Designing a nanobody against a bacterial glutathione peroxidase

The starting design is a nanobody of 118 residues that sets its three CDR loops against a glutathione peroxidase from Pseudomonadota, on an acidic surface formed by a helix and nearby loops.

Target sequence: MVGNRLGVRPDVNLFNHHFKDLSGANIYLERYRHQPLFIVNIATESRFLPQIKRMQQLHTQFNRHGLVVIAIPSNDFDEEPRDEAEIEAFLRENYPFSFIITQRYSVTGPEAHSLFREMLQEKGASILPRGSFNKYLFDRHGELAEHFPPETLPDDPMLIRCVNQQLGSL

Starting nanobody: ELQLVESGGGLVQAGGSLTVSCAASGFTFRVYSMGWSRQAPGKERELVAYITLKGSTNYEDTVKGRFTISRDNAKNTLYLQMNSLKPEDTAMYYCARVLVRLLIADYWGQGTQVTVSG

This is the structural model for those sequences.
């Protein structure tokens, strides 16, 4: 193993990926180099949908300190019947948000977005979402620091502690 | 303000037909699933039909084949065509906004009475 010094390594995996937002504009993850990223796969027909309000609270609390919140709608679990324009209209009426929401992507299986395929390759199948509202916290170097299941609320004290830990190195 | 306003109820003889309508306002109608619930005296409210935002329909077994739900997104209107009416269809009929995965409604109108005699 070459070039892996303690606490410093190349951060090319996360930052080689991109999404389109709900309007179709490009979101290049390299723009968020040196910031922790909080990524959640979502669905507007999920029983966990009320967590969007808590994701907004997390964004409001920590964005000015460097946290980037990104929600990825996916129909992989048969919970996202809405297209991008419908998602935006629905969420604006029920769950005002100012964090990033992407277009719909597959998050598991052979058609999964490149980020989820890379997570599978590096961390194995258990890291992939098995339902909506899985949470993935990436450190400022683009490495996966924590994974939280759907039942863990965005304001859970342990989750908040993990977010603060990733922000403490800024 | 969000409003669901039902109309078209009334008294009808068994075997007859009736259409009830629901005018929706105060929300983006086309992005919601919609449905009809009913409540007979002394009974719990039950969802009898729903139509998804993409137009797929589902019916409670006791009304299947007799009732037809439809929507007009340009007019923000939900319809229920009721044919071959029976006395047990007597109920207050409520227009509802439906969360399909949970089979529950998050909003109801004030209802329109359908009374089937005979």
């Amino acid at each position: 193993m070459v070039g892996n010094r303690l606490g410093v390594r190349p951060d090319v995996n996360l930052f080689n990926h991109h999404f389109k937002d709900l309007s179709g504009a490009n979101i290049y993850l390299e723009r968020y180099r040196h910031q922790p990223l909080f990524i959640v796969n979502i669905a507007t027909e999920s029983r966990f949908l009320p967590q969007i309000k808590r994701m907004q609270q997390l964004h409001t609390q920590f964005n000015r300190h460097g946290l980037v919140v990104i929600a990825i709608p996916s129909n992989d679990f048969d919970e996202e019947p809405r297209d991008e324009a419908e998602i935006e209209a629905f969420l604006r009426e029920n769950y005002p948000f100012s964090f990033i929401i992407t277009q719909r992507y597959s998050v598991t299986g052979p058609e999964a977005h490149s980020l989820f395929r890379e997570m599978l390759q590096e961390k194995g199948a258990s890291i992939l979402p098995r339902g909506s509202f899985n949470k993935y916290l990436f450190d400022r170097h683009g490495e996966l620091a924590e994974h939280f299941p759907p039942e863990t609320l965005p304001d859970d004290p342990m989750l908040i502690r993990c977010v603060n830990q990733q922000l403490g190195s800024l | 303000e969000l409003q669901l306003v039902e109309s078209g109820g009334g008294l009808v003889q068994a075997g007859g037909s009736l259409t009830v309508s629901c005018a929706a306002s105060g929300f983006t109608f086309r992005v919601y699933s919609m449905g009809w619930s009913r409540q007979a005296p002394g009974k719990e409210r039950e969802l009898v039909a729903y139509i998804t935002l993409k137009g797929s329909t589902n019916y409670e077994d006791t009304v299947k084949g007799r009732f037809t739900i439809s929507r007009d997104n340009a007019k923000n209107t939900l319809y229920l065509q009721m044919n071959s009416l029976k006395p047990e269809d007597t109920a207050m009929y409520y227009c509802a906004r439906v969360l399909v995965r949970l089979l529950i409604a998050d909003y109801w109108g004030q209802g329109t009475q359908v009374t089937v005699s005979g």

Numbering runs sequentially along each chain and follows no antibody scheme. Every structure and change in binding described here is computed, and none is measured.

CDR1 lies along the target helix. Binder T28 hydrogen bonds to target E93. Binder V31 rests against target E86 and F90 and makes a backbone hydrogen bond to R82, while binder Y32 leans on target F90 and hydrogen bonds to E93 and N94. In CDR2, L53 sits against target P81 and R82, and K54 forms a salt bridge with target E86. In CDR3, R101 lies against target E45 and E79, pairing its charge with E79.

Each trial mutates the best nanobody so far, called the reference, and is compared with it.

Trial 1 combines V31I, R101K and I104L. Binder V31 meets target R82, E86 and F90, binder R101 meets target E45 and E79, and I104 has no stable partner. The variant scores above the starting design and becomes the reference. I31 keeps the valine's contacts and adds target A89, while K101 moves its salt bridge to target D78, bonds to that residue's backbone and lies against D78 and E79. Elsewhere, binder R30 pairs with target E86, and binder L102 settles against target R47. Fuller packing and rearranged charge pairs may both help, but no single mutation can be credited.

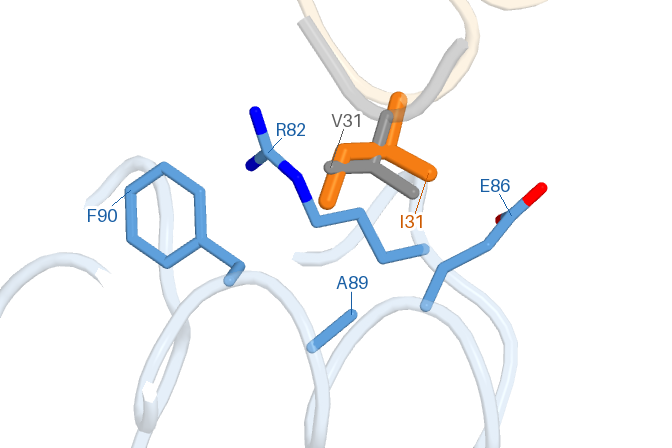
V31I among target R82, E86, A89 and F90, with the old side chain gray, the new one orange and target residues blue. Dashes in these pictures mark polar contacts in a single prediction; the text counts only contacts that most of the models share.

Trial 2 makes R97Y, V100R and K101H in CDR3. R97 grazes target N94, V100 makes a backbone hydrogen bond to target E45, and K101 engages target D78 and E79. This design scores below the reference. Y97 still only grazes N94, and R100 lies against E45 without the hydrogen bond. H101 turns to target R47, which binder L102 no longer contacts. Losing polar links to the acidic loops is a plausible cause, since a mostly neutral histidine is a poor substitute in a salt bridge.

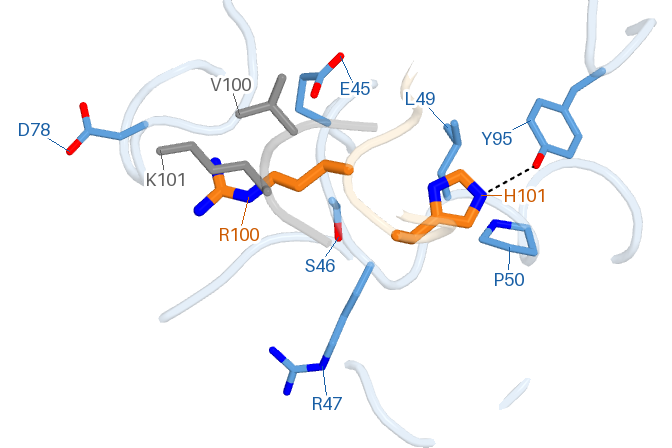
K101H and V100R near target E45, R47 and D78, with the old binder laid onto the new pose.

Trial 3 is R30Y alone, replacing an arginine that pairs with target E86. It scores about level with the reference and is not kept. Y30 only brushes E86, and binder K101 loses its packing against target D78. The salt bridge from position 30 appears dispensable, perhaps because binder K54 also pairs with E86.

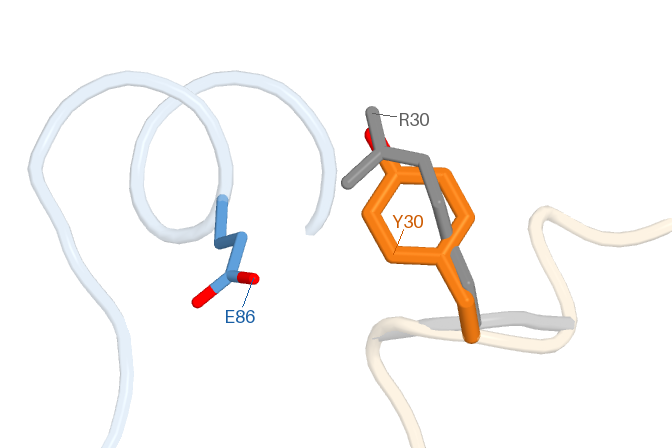
R30Y beside target E86.

Trial 4 changes each CDR, with Y32F, L53I and V100L. Y32 contacts target F90, E93 and N94, L53 rests on target P81, and the V100 backbone bonds to target E45. The result scores far below the reference. The nanobody cannot be placed reliably, so there are no new contacts to read. Phenylalanine lacks tyrosine's hydrogen-bonding hydroxyl, which makes Y32F a suspect, although the reshaped side chains at 53 and 100 could also matter.

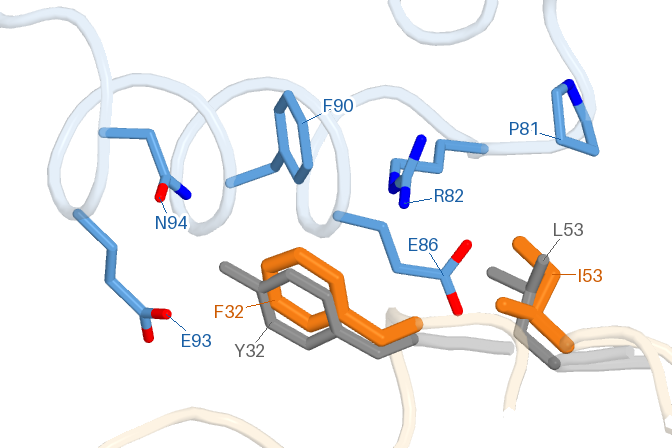
Y32F and L53I with target P81, F90, E93 and N94.

Trial 5 restores two starting residues with I31V and K101R, and adds D106L. I31 sits against the target helix, K101 pairs with target D78, and D106 makes no lasting contact. Together they score far below the reference, with no dependable binding arrangement. The starting design accommodates both V31 and R101, so suspicion falls on D106L. The aspartate might support the shape of CDR3, but its effect is not isolated.

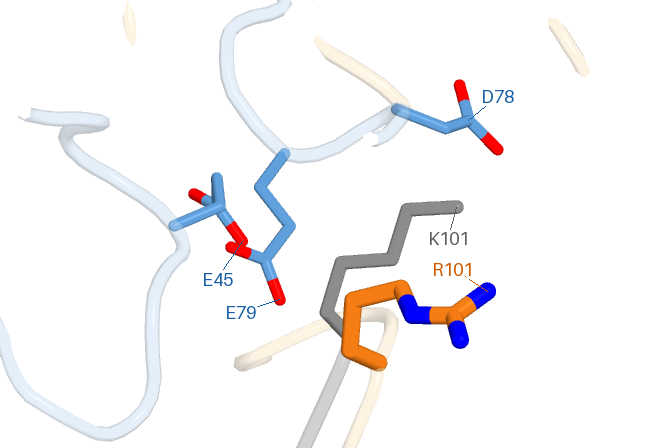
K101R near target E45, D78 and E79, with the variant laid onto the earlier design's pose.

In trial 6, L99F alters a CDR3 leucine that only skims target E45. This one mutation scores far below the reference and leaves the nanobody's placement uncertain. So faint a contact does not explain the loss. The larger, rigid ring may crowd the interface or disturb the loop itself.

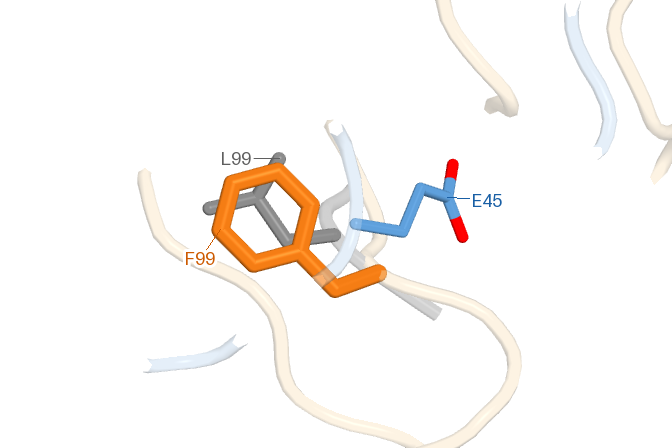
L99F beside target E45.

Trial 7 tests L53H, where the leucine lies against target P81. The variant scores far below the reference, and no convincing complex emerges. Proline offers a small nonpolar surface, which probably suits an aliphatic side chain better than the flat, polar ring of histidine.

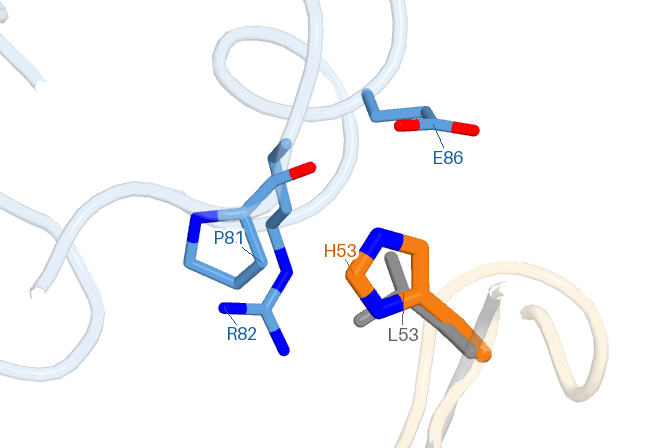
L53H near target P81, R82 and E86, with the variant superposed on the earlier design's pose.

Trial 8 introduces I31R. The isoleucine nestles against target E86, A89 and F90, with a backbone hydrogen bond to R82. Arginine here scores far below the reference, and the binder finds no settled position. Although E86 is acidic, this spot seems to call for compact nonpolar packing, and a long, charged side chain may be hard to accommodate, especially near target R82.

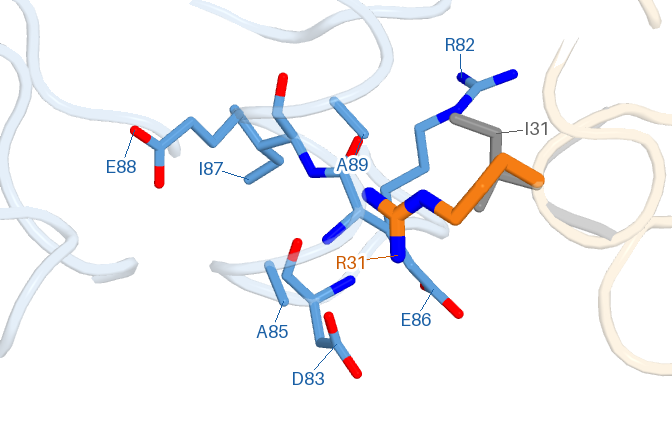
I31R near target R82, E86 and A89, with the variant laid onto the earlier design's pose.

Trial 9 makes K101R by itself, replacing the lysine that pairs with target D78 and also touches E79. The two designs score about the same, and lysine stays. R101 keeps the hydrogen bond to the D78 backbone and lies against target E45 and E79, without the salt bridge. This acidic cluster apparently accepts either long, positive side chain, so K101R alone is unlikely to explain trial 5.

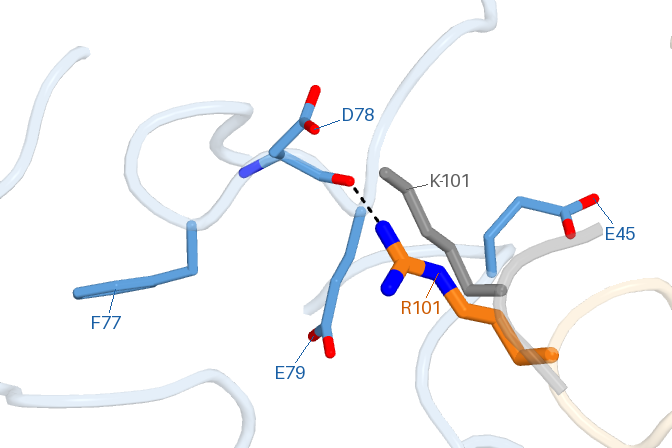
K101R among target E45, F77, D78 and E79.

Trial 10 pairs R97D with L102H. R97 has only a glancing contact with target N94, and L102 rests against target R47. The pair scores far below the reference, with no trustworthy placement. R97D reverses a charge at the base of CDR3, near an acidic target, and L102H makes a nonpolar contact polar. Either could be responsible.

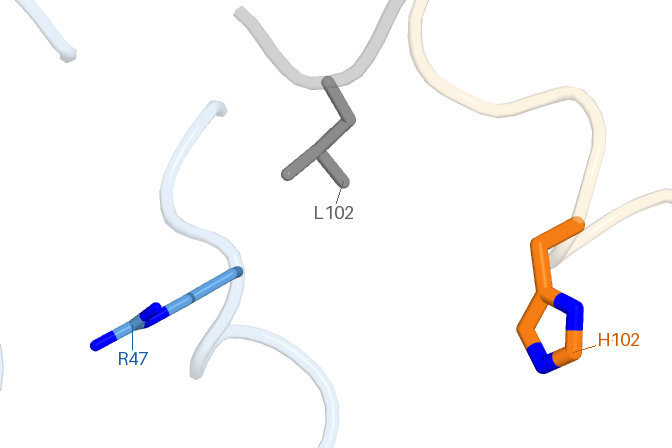
L102H beside target R47, with the variant superposed on the earlier design's pose.

Trial 11 combines Y32F and R97Q. Y32 lies on target F90 and hydrogen bonds to E93 and N94, while R97 just reaches N94. This variant also scores far below the reference, and its binding geometry is unresolved. Both designs containing Y32F fare badly, which suggests that the hydroxyl matters. Yet every design that replaces R97 also loses ground, so the explanations cannot be separated.

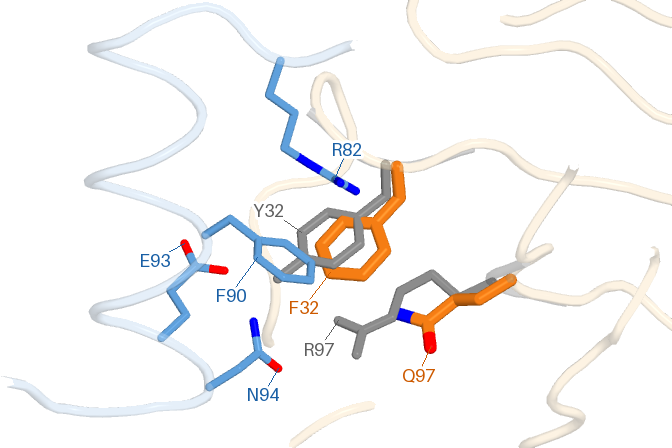
Y32F and R97Q with target R82, F90, E93 and N94.

Trial 12 makes S33H, at a CDR1 serine with no regular target contact. It scores above the reference and is carried forward. H33 lightly touches target E45, P81 and R82, while binder K101 gives up its packing against target D78 but retains the salt bridge. Histidine may fill space that serine leaves empty, though such light contacts explain the gain only in part.

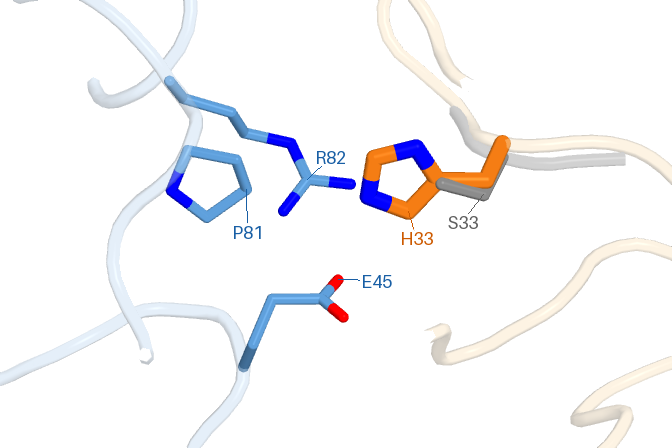
S33H with target E45, P81 and R82.

Trial 13 brings K54R and L103K. K54 pairs with target E86, and L103 has no consistent partner. Scoring above the reference, this design takes its place with both mutations. R54 keeps the salt bridge and adds a hydrogen bond to the backbone of target P81, as arginine's broad guanidinium group allows. K103 makes no stable contact, but its charge may complement the acidic surface from a distance. The gain could come from either mutation or both.

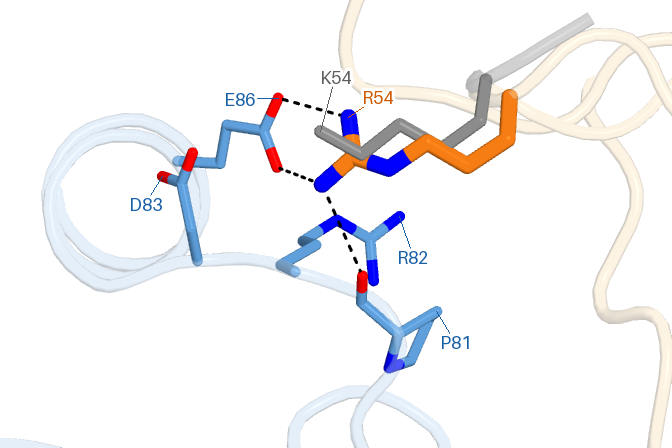
K54R with target P81, R82, D83 and E86.

Trial 14 applies H33S, R54K and K101R. In the reference, H33 brushes target E45 and P81, R54 links target P81 and E86, and K101 pairs with target D78. The variant scores far below it. S33 falls out of contact, K54 holds only the E86 salt bridge, and R101 pairs with target E79 instead of D78. Since K101R alone makes little difference in trial 9, the reversions at 33 and 54 are the likelier causes.

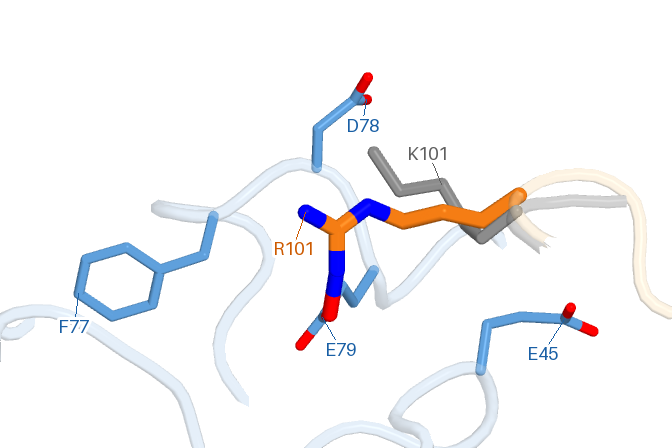
K101R near target E45, F77, D78 and E79.

Trial 15 makes I31V, R54K and K101G, at residues that respectively contact the target helix, link target P81 and E86, and pair with target D78. The combination scores far below the reference. V31 retains the isoleucine's contacts, even target A89, but K54 loses the bond to P81 and G101 cannot form a salt bridge. The backbones of G101 and binder V100 now bond to target E45, and binder L53 reaches target E86. These additions apparently do not make up for the side-chain interactions lost at 54 and 101, and glycine may also loosen CDR3.

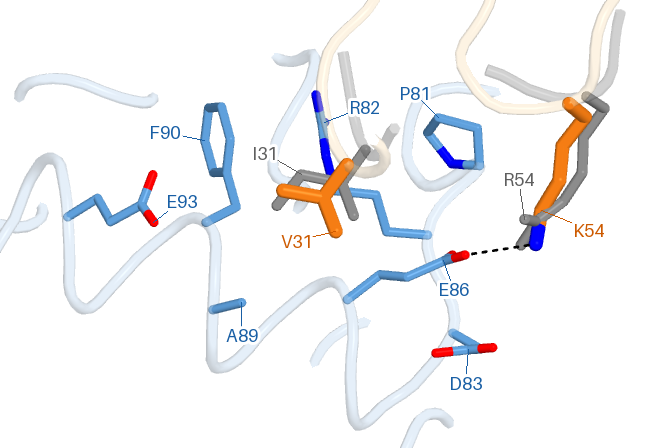
I31V and R54K with target P81, R82, E86, A89 and F90.

Trial 16 combines Y32T, L53D and R54K. Y32 engages target F90, E93 and N94, L53 covers target P81, and R54 bonds to P81 and E86. The design scores far below the reference and cannot be positioned with confidence. Threonine lacks tyrosine's reach, aspartate brings negative charge to a nonpolar contact on an acidic surface, and lysine probably forfeits the P81 bond. Each may contribute.

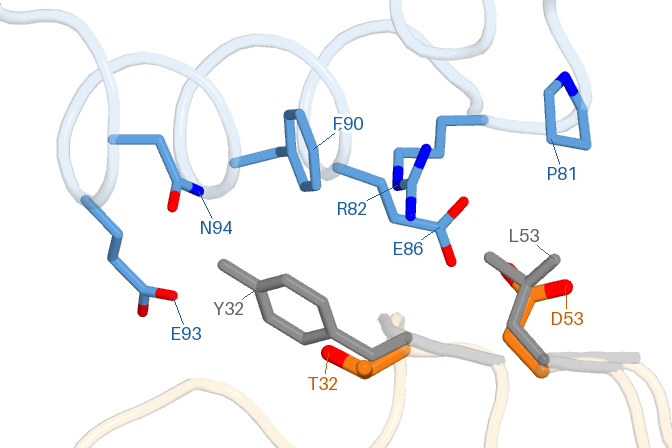
Y32T and L53D near target P81, F90, E93 and N94, with the variant laid onto the earlier design's pose.

Trial 17 changes CDR1 with F27I, R30Y and I31P. F27 grazes target E93, R30 pairs with target E86, and I31 lies against the helix while its backbone bonds to target R82. This set scores far below the reference, leaving no reliable complex to inspect. R30Y alone is tolerated in trial 3, which points toward the other mutations. Proline may distort the backbone at 31, and F27I may remove internal support for the loop.

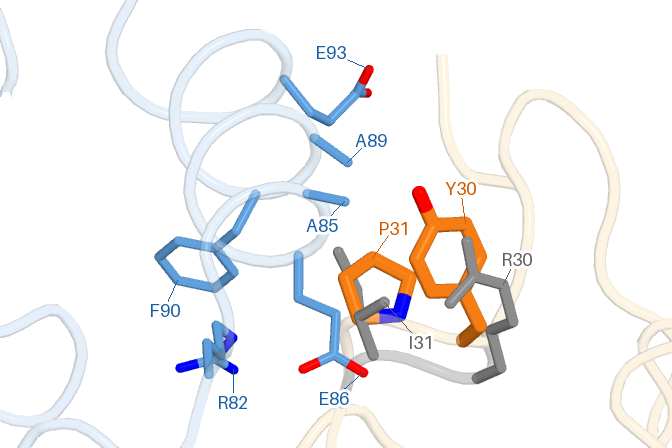
I31P and R30Y with target R82, E86, A89 and F90.

The best design is that of trial 13, carrying V31I, S33H, K54R, R101K, L103K and I104L. It scores far above the starting design, and its interface is predicted with moderate confidence.

Final nanobody: ELQLVESGGGLVQAGGSLTVSCAASGFTFRIYHMGWSRQAPGKERELVAYITLRGSTNYEDTVKGRFTISRDNAKNTLYLQMNSLKPEDTAMYYCARVLVKLKLADYWGQGTQVTVSG

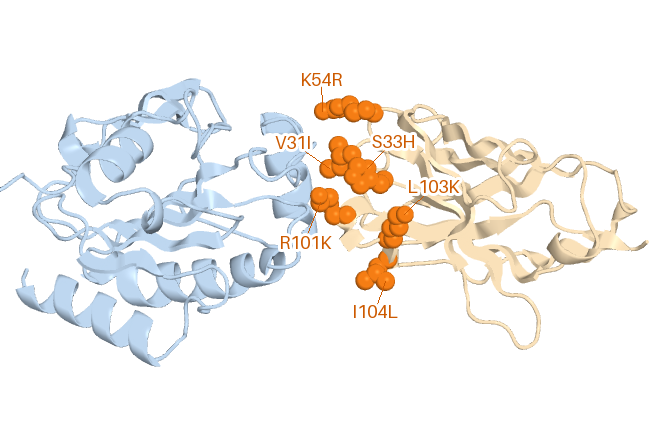
The whole final complex, with the target pale blue, the binder pale orange and side chains that differ from the start as orange spheres.

The predictions favor a binder that combines close packing with positive charge around it. At the target helix, they favor a compact nonpolar residue such as isoleucine at binder position 31, and tyrosine at 32 to meet target F90, E93 and N94. Binder T28 also bonds to E93, though it is never varied. Around target P81, they favor leucine at 53, histidine at 33 and arginine at 54, which reaches both the P81 backbone and target E86. Facing target D78 and E79, position 101 suits lysine or arginine, whereas the charge at 30 appears optional.

The predictions disfavor arginine at 31, histidine at 53 and phenylalanine at 99, each costly on its own. With less certainty, because the mutations come in groups, they also argue against proline at 31, losing the hydroxyl at 32, aspartate at 53, removing the charge at 101, and replacing R97 or D106, which may support CDR3 while making little or no contact with the target.